# A nanobody against an actinomycete acyl carrier protein

Our target is an acyl carrier protein from Actinomycetes: MNQTQQPSPSRTDGTDGPAGGHPAGGRPTAGAVTGWVLAFLAELLDVSPDEIDPATPLDELGVDSATVLVMCAGLAAEFGIPVRPRDVLDHFTADAVGEHLSAPLPAGV

Our starting nanobody, numbered sequentially along its chain: QLQLVESGGGLVQAGGSMRLSCAASRNTYVGSVGWHRQAPGKQRELVAKILAVVTRYADSVKGRFTISRDNTKNTVYLQMNSLKVEDTAVYYCAAYGFAEERWYWGQGTQVTVSS

Co-folded model of the target and the binder:
């Protein structure tokens, strides 16, 4: 059955990939990135993610330069994108990291 | 799709040790990966989890169980030492994929600790 050339993404699904509508290998959503950052901080601080205001500056939550490197590695691996220390340091909150890493990437960012 | 396959369960005497493995179908350690257990007649409970390099344990297993990850094999381990009869349960590997926004569960492996 060779109707495999369907340009529509509907093929998928009777199959498989899309049981969550998730963007594997594509640009992540802001909510997914913010959620990862909140979950990471919650584990580090031994609290529930719901106890962390996503607008709180990361340095007030104890994030130092070593922690930023761990975050960059984790975000890059989770979302399949390159993450530099400046992507976290210049966007000081879980919400800001989420918005930054989910935004369309213009040439020369 | 992420698939999780557990192995390593079985019968062990109290005071003994056992290691469970949870192999992932792709190279991702980055979700919240953890071990849960369900004893007969009880609710499923978290035993241990790892996110990036941060680990957390249930109070009942602290000091006896260790969760770890081998990125070269896409595998998360639960080393269980000083086992007690109360640790008898079906152990499930579970992961939350943040990009997929969903949970993935293994099939479970039985651990039985005999006195």
């Amino acid at each position: 059955m060779n109707q495999t050339q369907q340009p529509s993404p509907s093929r998928t699904d009777g199959t498989d990939g899309p049981a969550g509508g998730h963007p594997a290998g594509g640009r992540p959503t802001a909510g997914a990135v913010t959620g990862w950052v909140l979950a990471f901080l919650a584990e580090l601080l031994d609290v529930s993610p719901d106890e962390i205001d996503p607008a709180t500056p990361l340095d007030e939550l104890g994030v130092d330069s070593a922690t930023v490197l761990v975050m960059c590695a984790g975000l890059a691996a989770e979302f399949g994108i390159p993450v530099r220390p400046r992507d976290v340091l210049d966007h000081f909150t879980a919400d800001a990291v989420g918005e930054h890493l989910s935004a369309p990437l213009p040439a020369g960012v | 799709q992420l698939q999780l396959v557990e192995s390593g369960g079985g019968l062990v005497q109290a005071g003994g040790s056992m290691r469970l493995s949870c192999a992932a179908s792709r190279n991702t350690y980055v979700g919240s990966v953890g071990w849960h257990r369900q004893a007969p007649g009880k609710q499923r409970e978290l035993v241990a989890k790892i996110l990036a390099v941060v680990t957390r344990y249930a109070d009942s297993v602290k000091g006896r169980f260790t969760i770890s990850r081998d990125n070269t094999k896409n595998t998360v381990y639960l080393q269980m030492n000083s086992l007690k009869v109360e640790d008898t349960a079906v152990y499930y590997c579970a992961a939350y994929g943040f990009a997929e926004e969903r949970w993935y569960w293994g099939q479970g492996t039985q651990v039985t600790v005999s006195s």

Every structure and binding outcome here is a computer prediction, and none is a measurement.

## CDR3 and the polar contacts

We begin with three changes to the nanobody: G31→L, F98→T and R102→Q. In CDR1, G31 makes a backbone hydrogen bond to target E78. In CDR3, F98 does the same and rests against target G35, W36, A39, E78 and F79, while R102 grazes target A19.

This candidate is expected to reduce affinity sharply, so the start remains our incumbent, the design to beat. No reliable binding arrangement emerges. Threonine probably cannot cover the surface that the phenyl ring does, though any of the changes could contribute.

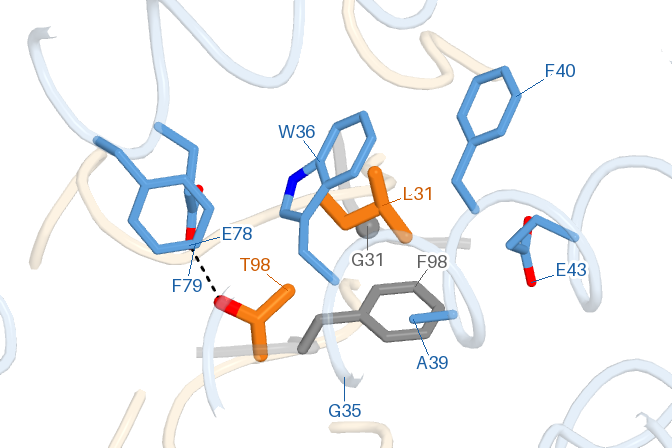
F98→T and G31→L near target W36, E78 and F79, with old side chains gray, new ones orange and target residues blue. In every panel, a dashed line is a polar contact in that particular model; a bond that most other predictions lack is treated as absent in the text.

Next come G31→S, V53→E and R56→L. G31 bonds to target E78, and in CDR2, V53 touches target V70 while R56 forms salt bridges with target E43 and D46. Again, a large reduction in affinity is expected, and the complex is uncertain. Adding an acid and removing a base may be a poor match for this acidic surface.

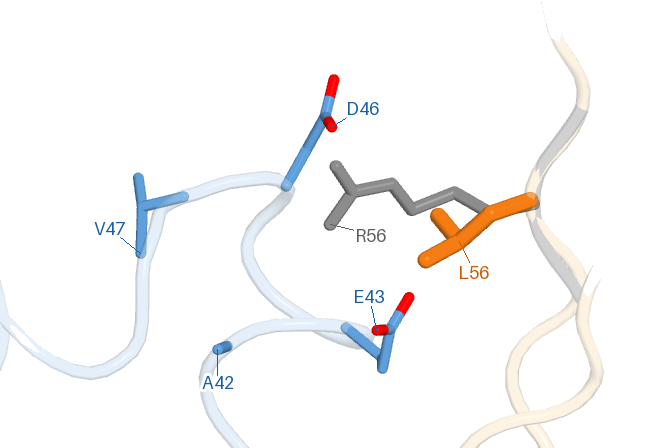
R56→L beside target E43 and D46, overlaid on the incumbent's pose.

Now we pair F98→Q with E101→S, replacing the ring beside target W36 and a glutamate that hydrogen-bonds to target T29. The pair is expected to reduce affinity greatly. The nanobody has no clear placement, plausibly because a polar amide suits the ring's largely nonpolar surroundings badly.

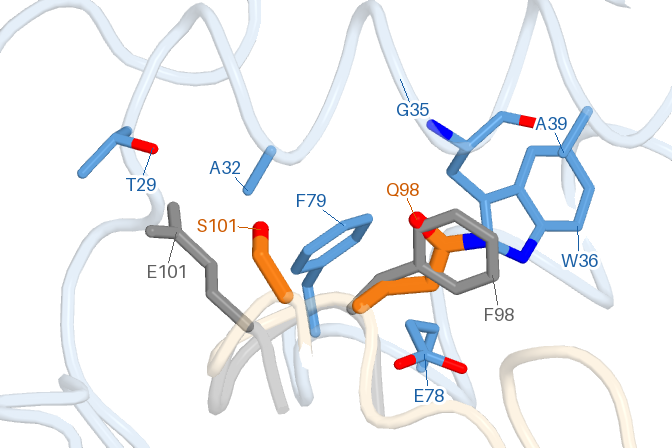
F98→Q and E101→S near target T29, W36 and F79, on the incumbent's pose.

What about F98→L alone, which offers that same patch another hydrophobic side chain? It is expected to reduce affinity, though less severely. Even here the binding mode is unresolved, which suggests that the ring's size or flat shape matters beyond its greasiness.

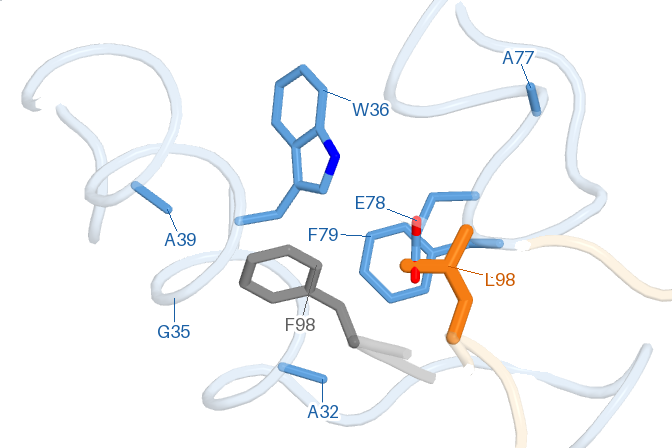
F98→L among target G35, W36, A39 and F79, on the incumbent's pose.

Take R56→L with E100→F. R56 pairs with target E43 and D46, while E100 lies against target H22 and near the like charge of target E78. We expect much lower affinity, and we get no dependable complex. Any relief from charge repulsion seems outweighed, whether by leucine beside two acids or by the added ring. The start is still the incumbent.

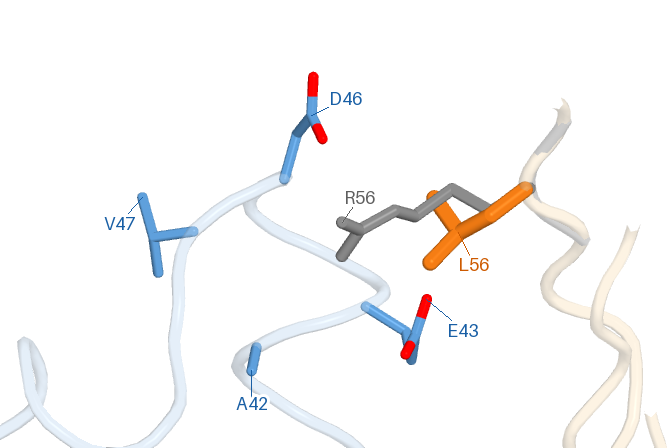
R56→L facing target E43 and D46, on the incumbent's pose.

## Around target W36 and F40

Consider S32→L and V54→I. S32 has no lasting contact with the target, and V54 sits against target E43 and L44. Together they are expected to enhance affinity greatly, and both pass into a new incumbent.

I54 keeps those neighbors and also reaches target F40, whereas L32 only brushes target E78. The nanobody shifts, bringing its W105 against target P7 and its E100 away from target E78. Its F98 loses the backbone bond, and its A99 leaves target F79. Isoleucine's extra carbon plausibly fills hydrophobic space, but L32 may help by reshaping CDR1, and we cannot divide the credit.

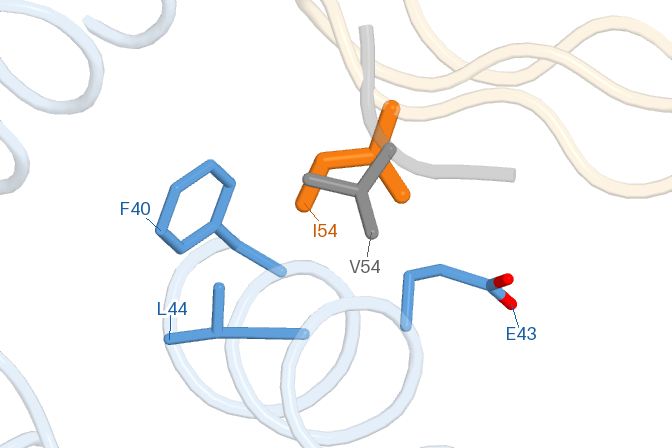
V54→I beside target F40, E43 and L44.

On this background we try F98→R. The ring still lies among target G35, W36, A39, E78 and F79. Arginine is expected to reduce affinity steeply, and no convincing complex forms. One might picture a salt bridge to target E78, but burying a charge in this patch probably costs too much.

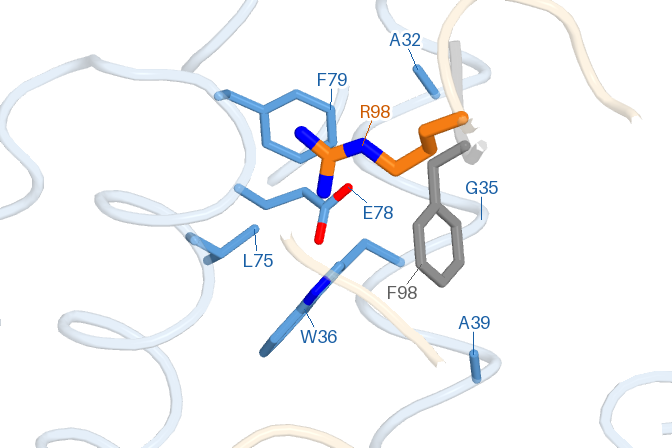
F98→R near target W36, E78 and F79, on the incumbent's pose.

Our next candidate combines G31→S, A52→V and W103→S. G31 has its backbone bond to target E78, A52 touches target F40, and W103 skims target M1. The combination is expected to enhance affinity, so the incumbent takes on all three.

S31 keeps the backbone bond and adds hydrogen bonds to target W36 and E78. V52 spans target W36, F40 and V70, and S103 makes no stable contact. As the nanobody resettles, F98 regains its backbone bond and A99 returns to target F79, while V53 and W105 lose their contacts. A small hydroxyl and a fuller hydrophobic side chain are likely contributors, though neither is tested alone.

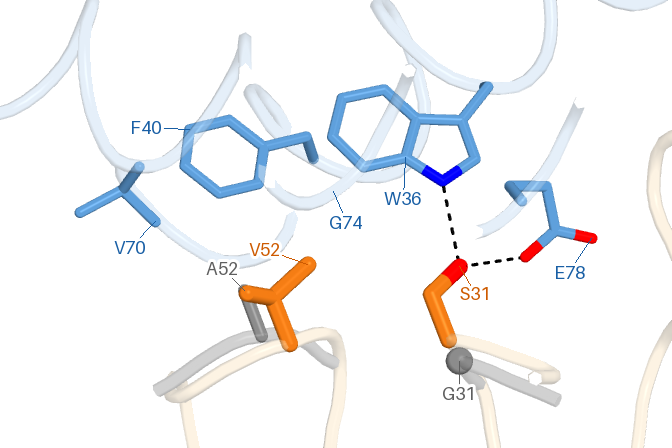
A52→V and G31→S near target W36, F40, V70 and E78, with the previous nanobody overlaid on the new pose.

Now consider Y29→R and F98→P. Y29 leans on target A77, and F98 occupies its patch beside target W36. The expected result is a severe reduction in affinity, with no trustworthy pose. Both aromatic rings are gone, and proline may also distort the backbone that bonds to target E78.

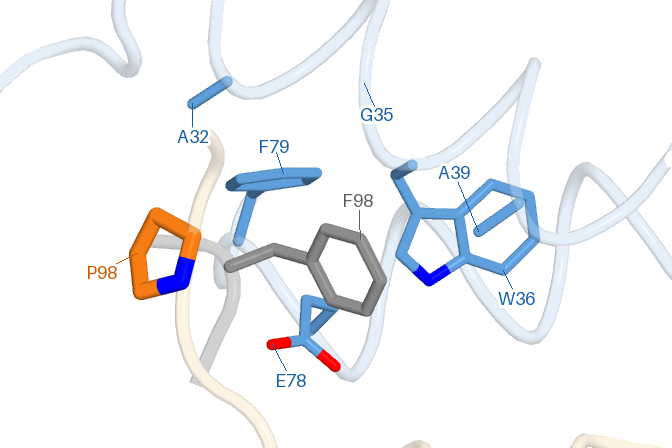
F98→P near target W36, E78 and F79, on the incumbent's pose.

## CDR2 and the target's acidic residues

Here we make L51→F, R56→E and E101→D. L51 contacts target A39, F40 and E43. R56 has both salt bridges and a hydrogen bond to the backbone of target E43, and E101 just reaches target T29 and A32.

Affinity is expected to stay about the same, so we keep the incumbent. In an adjusted pose, F51 adds target W36, E56 sits near two like charges, and D101 has no regular partner. Extra packing may offset repulsion, or the salt bridges may be worth less than they appear.

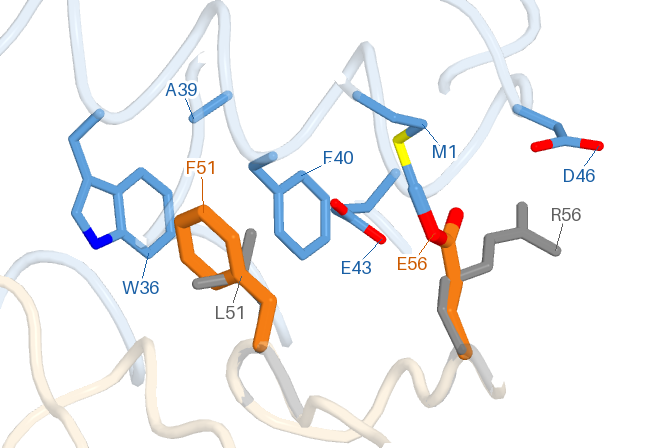
L51→F and R56→E near target W36, E43 and D46, with the incumbent overlaid on the candidate's pose.

L51→F appears again, now with S31→H and G97→V. L51 lies by target F40, S31 bonds to target W36 and E78, and G97 lightly touches target E78. This set is expected to reduce affinity substantially.

F51 makes the same contacts as in the previous candidate, but H31 retains only a hydrogen bond to target E78. The nanobody moves, and its V30 gains contact with target W36, G74 and A77. Meanwhile Y29 leaves target A77, F98 leaves target F79, and R56 loses its salt bridge to target E43. Added bulk at 31 or 97 probably disturbs the fit.

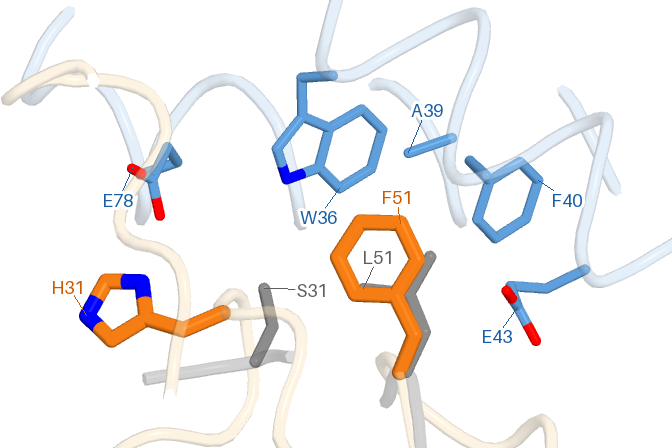
L51→F and S31→H near target W36, F40 and E78, with the incumbent overlaid on the candidate's pose.

Within CDR2, we try L51→T, I54→L and R56→M. L51 and I54 share target F40 and E43, and R56 engages target E43 and D46. Expected affinity falls a long way, and the docking is uncertain. A smaller, polar residue at 51 and different branching at 54 could loosen the packing just as the charge pairing disappears.

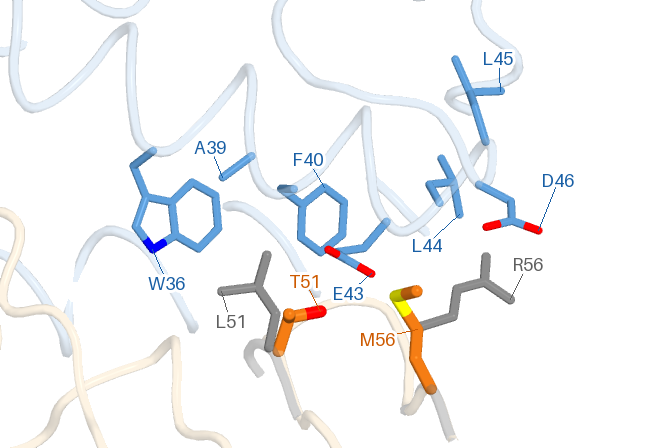
L51→T and R56→M near target F40, E43 and D46, on the incumbent's pose.

Suppose instead we make S31→N, I54→A and R56→I. These alter the hydrogen bonds to target W36 and E78, the packing against target F40 and L44, and the salt bridges, respectively. The trio is expected to reduce affinity heavily. We have no firm structure to read, but alanine is probably too short to replace isoleucine.

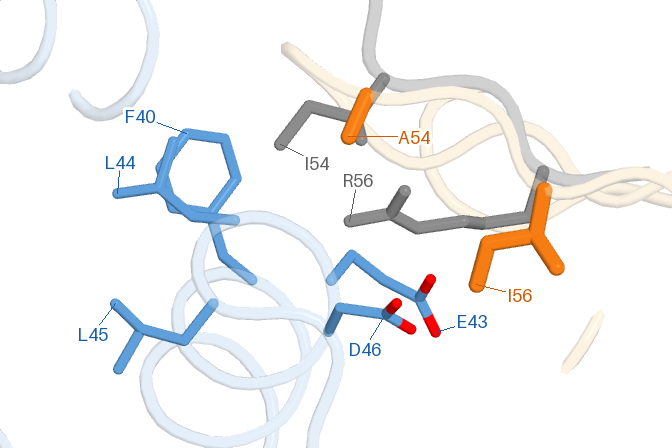
R56→I and I54→A near target F40, L44 and D46, on the incumbent's pose.

Then come S31→D, L51→F and V52→A. S31 bonds to target E78, L51 touches target A39 and F40, and V52 meets target W36, F40 and V70. A major reduction in affinity is expected, with no settled pose. Since F51 is tolerated in one earlier candidate, suspicion falls on aspartate facing target E78 and on the lost valine packing.

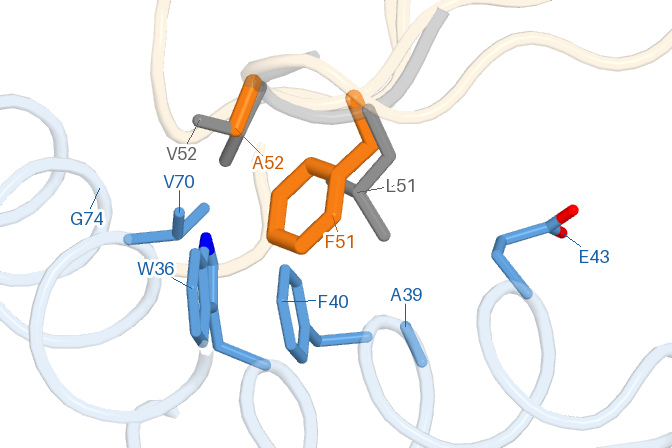
L51→F and V52→A near target W36, F40 and V70, on the incumbent's pose.

## CDR1 and the basic residues of CDR2

We turn to Y29→F, S31→H and R56→N. Their target partners are A77 for the tyrosine, W36 and E78 for the serine, and E43 and D46 for the arginine. This candidate is expected to reduce affinity markedly, and its placement is unreliable. Histidine at 31 now features in two large losses, hinting that space there is tight.

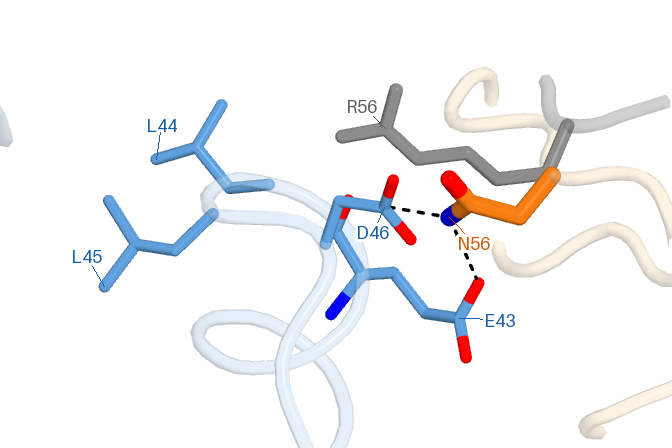
R56→N beside target E43, L44 and D46.

What of R26→S with K49→P? R26 has no consistent target contact, while K49 lies against target E43 and forms a salt bridge with it. We expect these changes to reduce affinity drastically, and no well-defined complex results. Proline is the likelier cause, since it removes the charge and may disrupt the strand leading into the CDR2 loop.

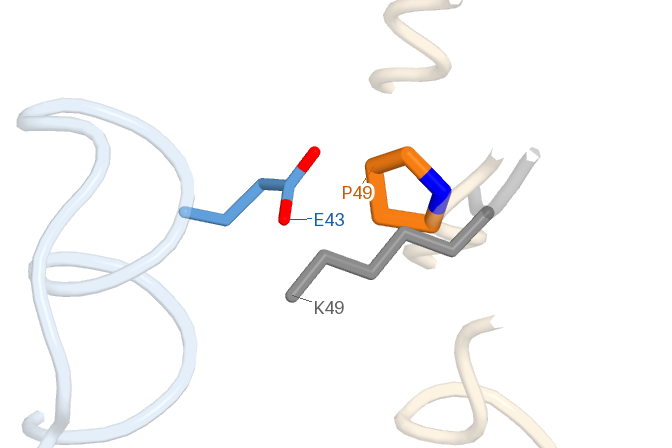
K49→P beside target E43.

Next, Y29→I and R56→N replace the ring on target A77 and the arginine bridging target E43 and D46. Expected affinity is essentially unchanged, and the incumbent stays.

The pose adjusts, leaving I29 without a steady partner and putting the nanobody's W105 against target P9. N56 hydrogen-bonds to target E43, including its backbone. A neutral polar residue apparently can serve at 56, which points further toward H31 as the problem in the earlier candidate carrying N56.

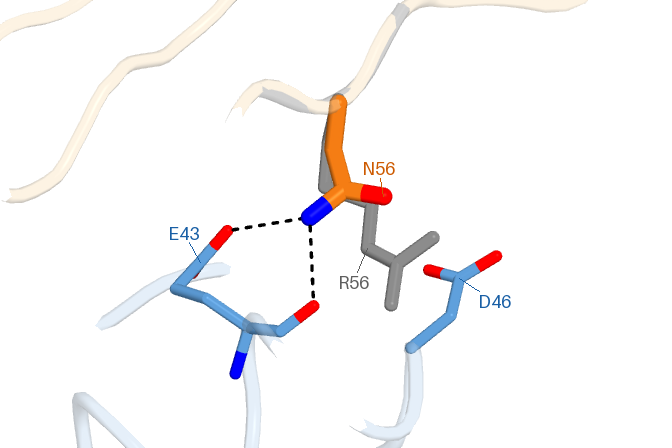
R56→N near target E43 and D46, with the incumbent overlaid on the candidate's pose.

Now take V30→G alone, at a CDR1 residue that only grazes target E78. This change is expected to enhance affinity, and it joins the incumbent.

G30 makes a backbone hydrogen bond to target W36. With the accompanying shift, Y29 reaches target A73 and R56 bonds to the backbone of target L44. In exchange, S31 loses its bond to target W36, V52 leaves target F40, and R56 gives up the salt bridge to target E43. Glycine's small size and flexibility probably let the backbone approach more comfortably.

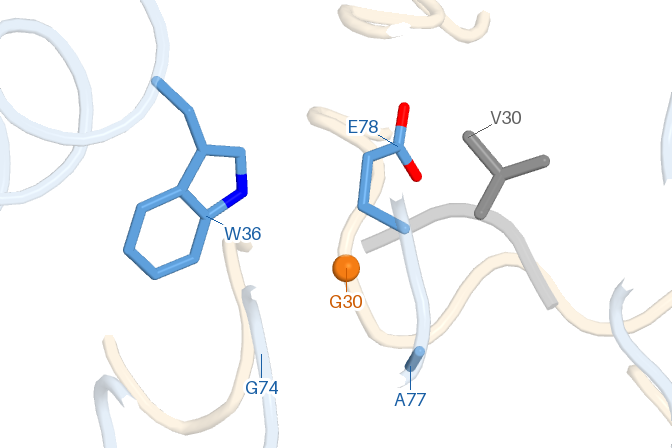
V30→G near target W36, G74, A77 and E78, with the previous nanobody overlaid on the new pose.

## The whole interface

The best design of the series carries V30→G, G31→S, S32→L, A52→V, V54→I and W103→S. Together they are expected to enhance affinity greatly over the start, and the interface is predicted with confidence.

Its sequence: QLQLVESGGGLVQAGGSMRLSCAASRNTYGSLVGWHRQAPGKQRELVAKILVVITRYADSVKGRFTISRDNTKNTVYLQMNSLKVEDTAVYYCAAYGFAEERSYWGQGTQVTVSS

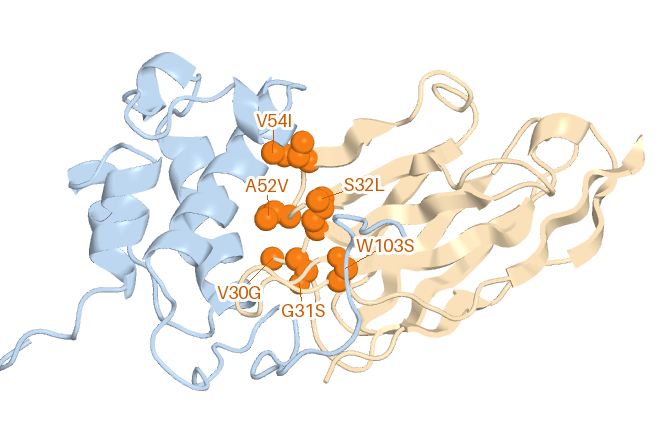
The final complex, with the target pale blue, the nanobody pale orange and side chains that differ from the start as orange spheres.

So what does this target want? The predictions favor phenylalanine at nanobody position 98, against target G35, W36, A39, E78 and F79. They favor hydrophobic side chains at 51, 52 and 54, here leucine, valine and isoleucine, covering target W36, F40, L44 and V70. In CDR1 they favor small residues, G30 and S31, which hydrogen-bond to target W36 and E78.

Facing target E43 and D46, the best design keeps K49 and R56. Position 56 appears to accept other polar residues, whereas every candidate with a hydrophobic residue there fares poorly.

The predictions argue against replacing F98, placing bulk or an acid at 31, shrinking the CDR2 hydrophobic residues, or putting proline at 49. Of those warnings, only the one about F98 rests on single changes. The others are inferred from combinations.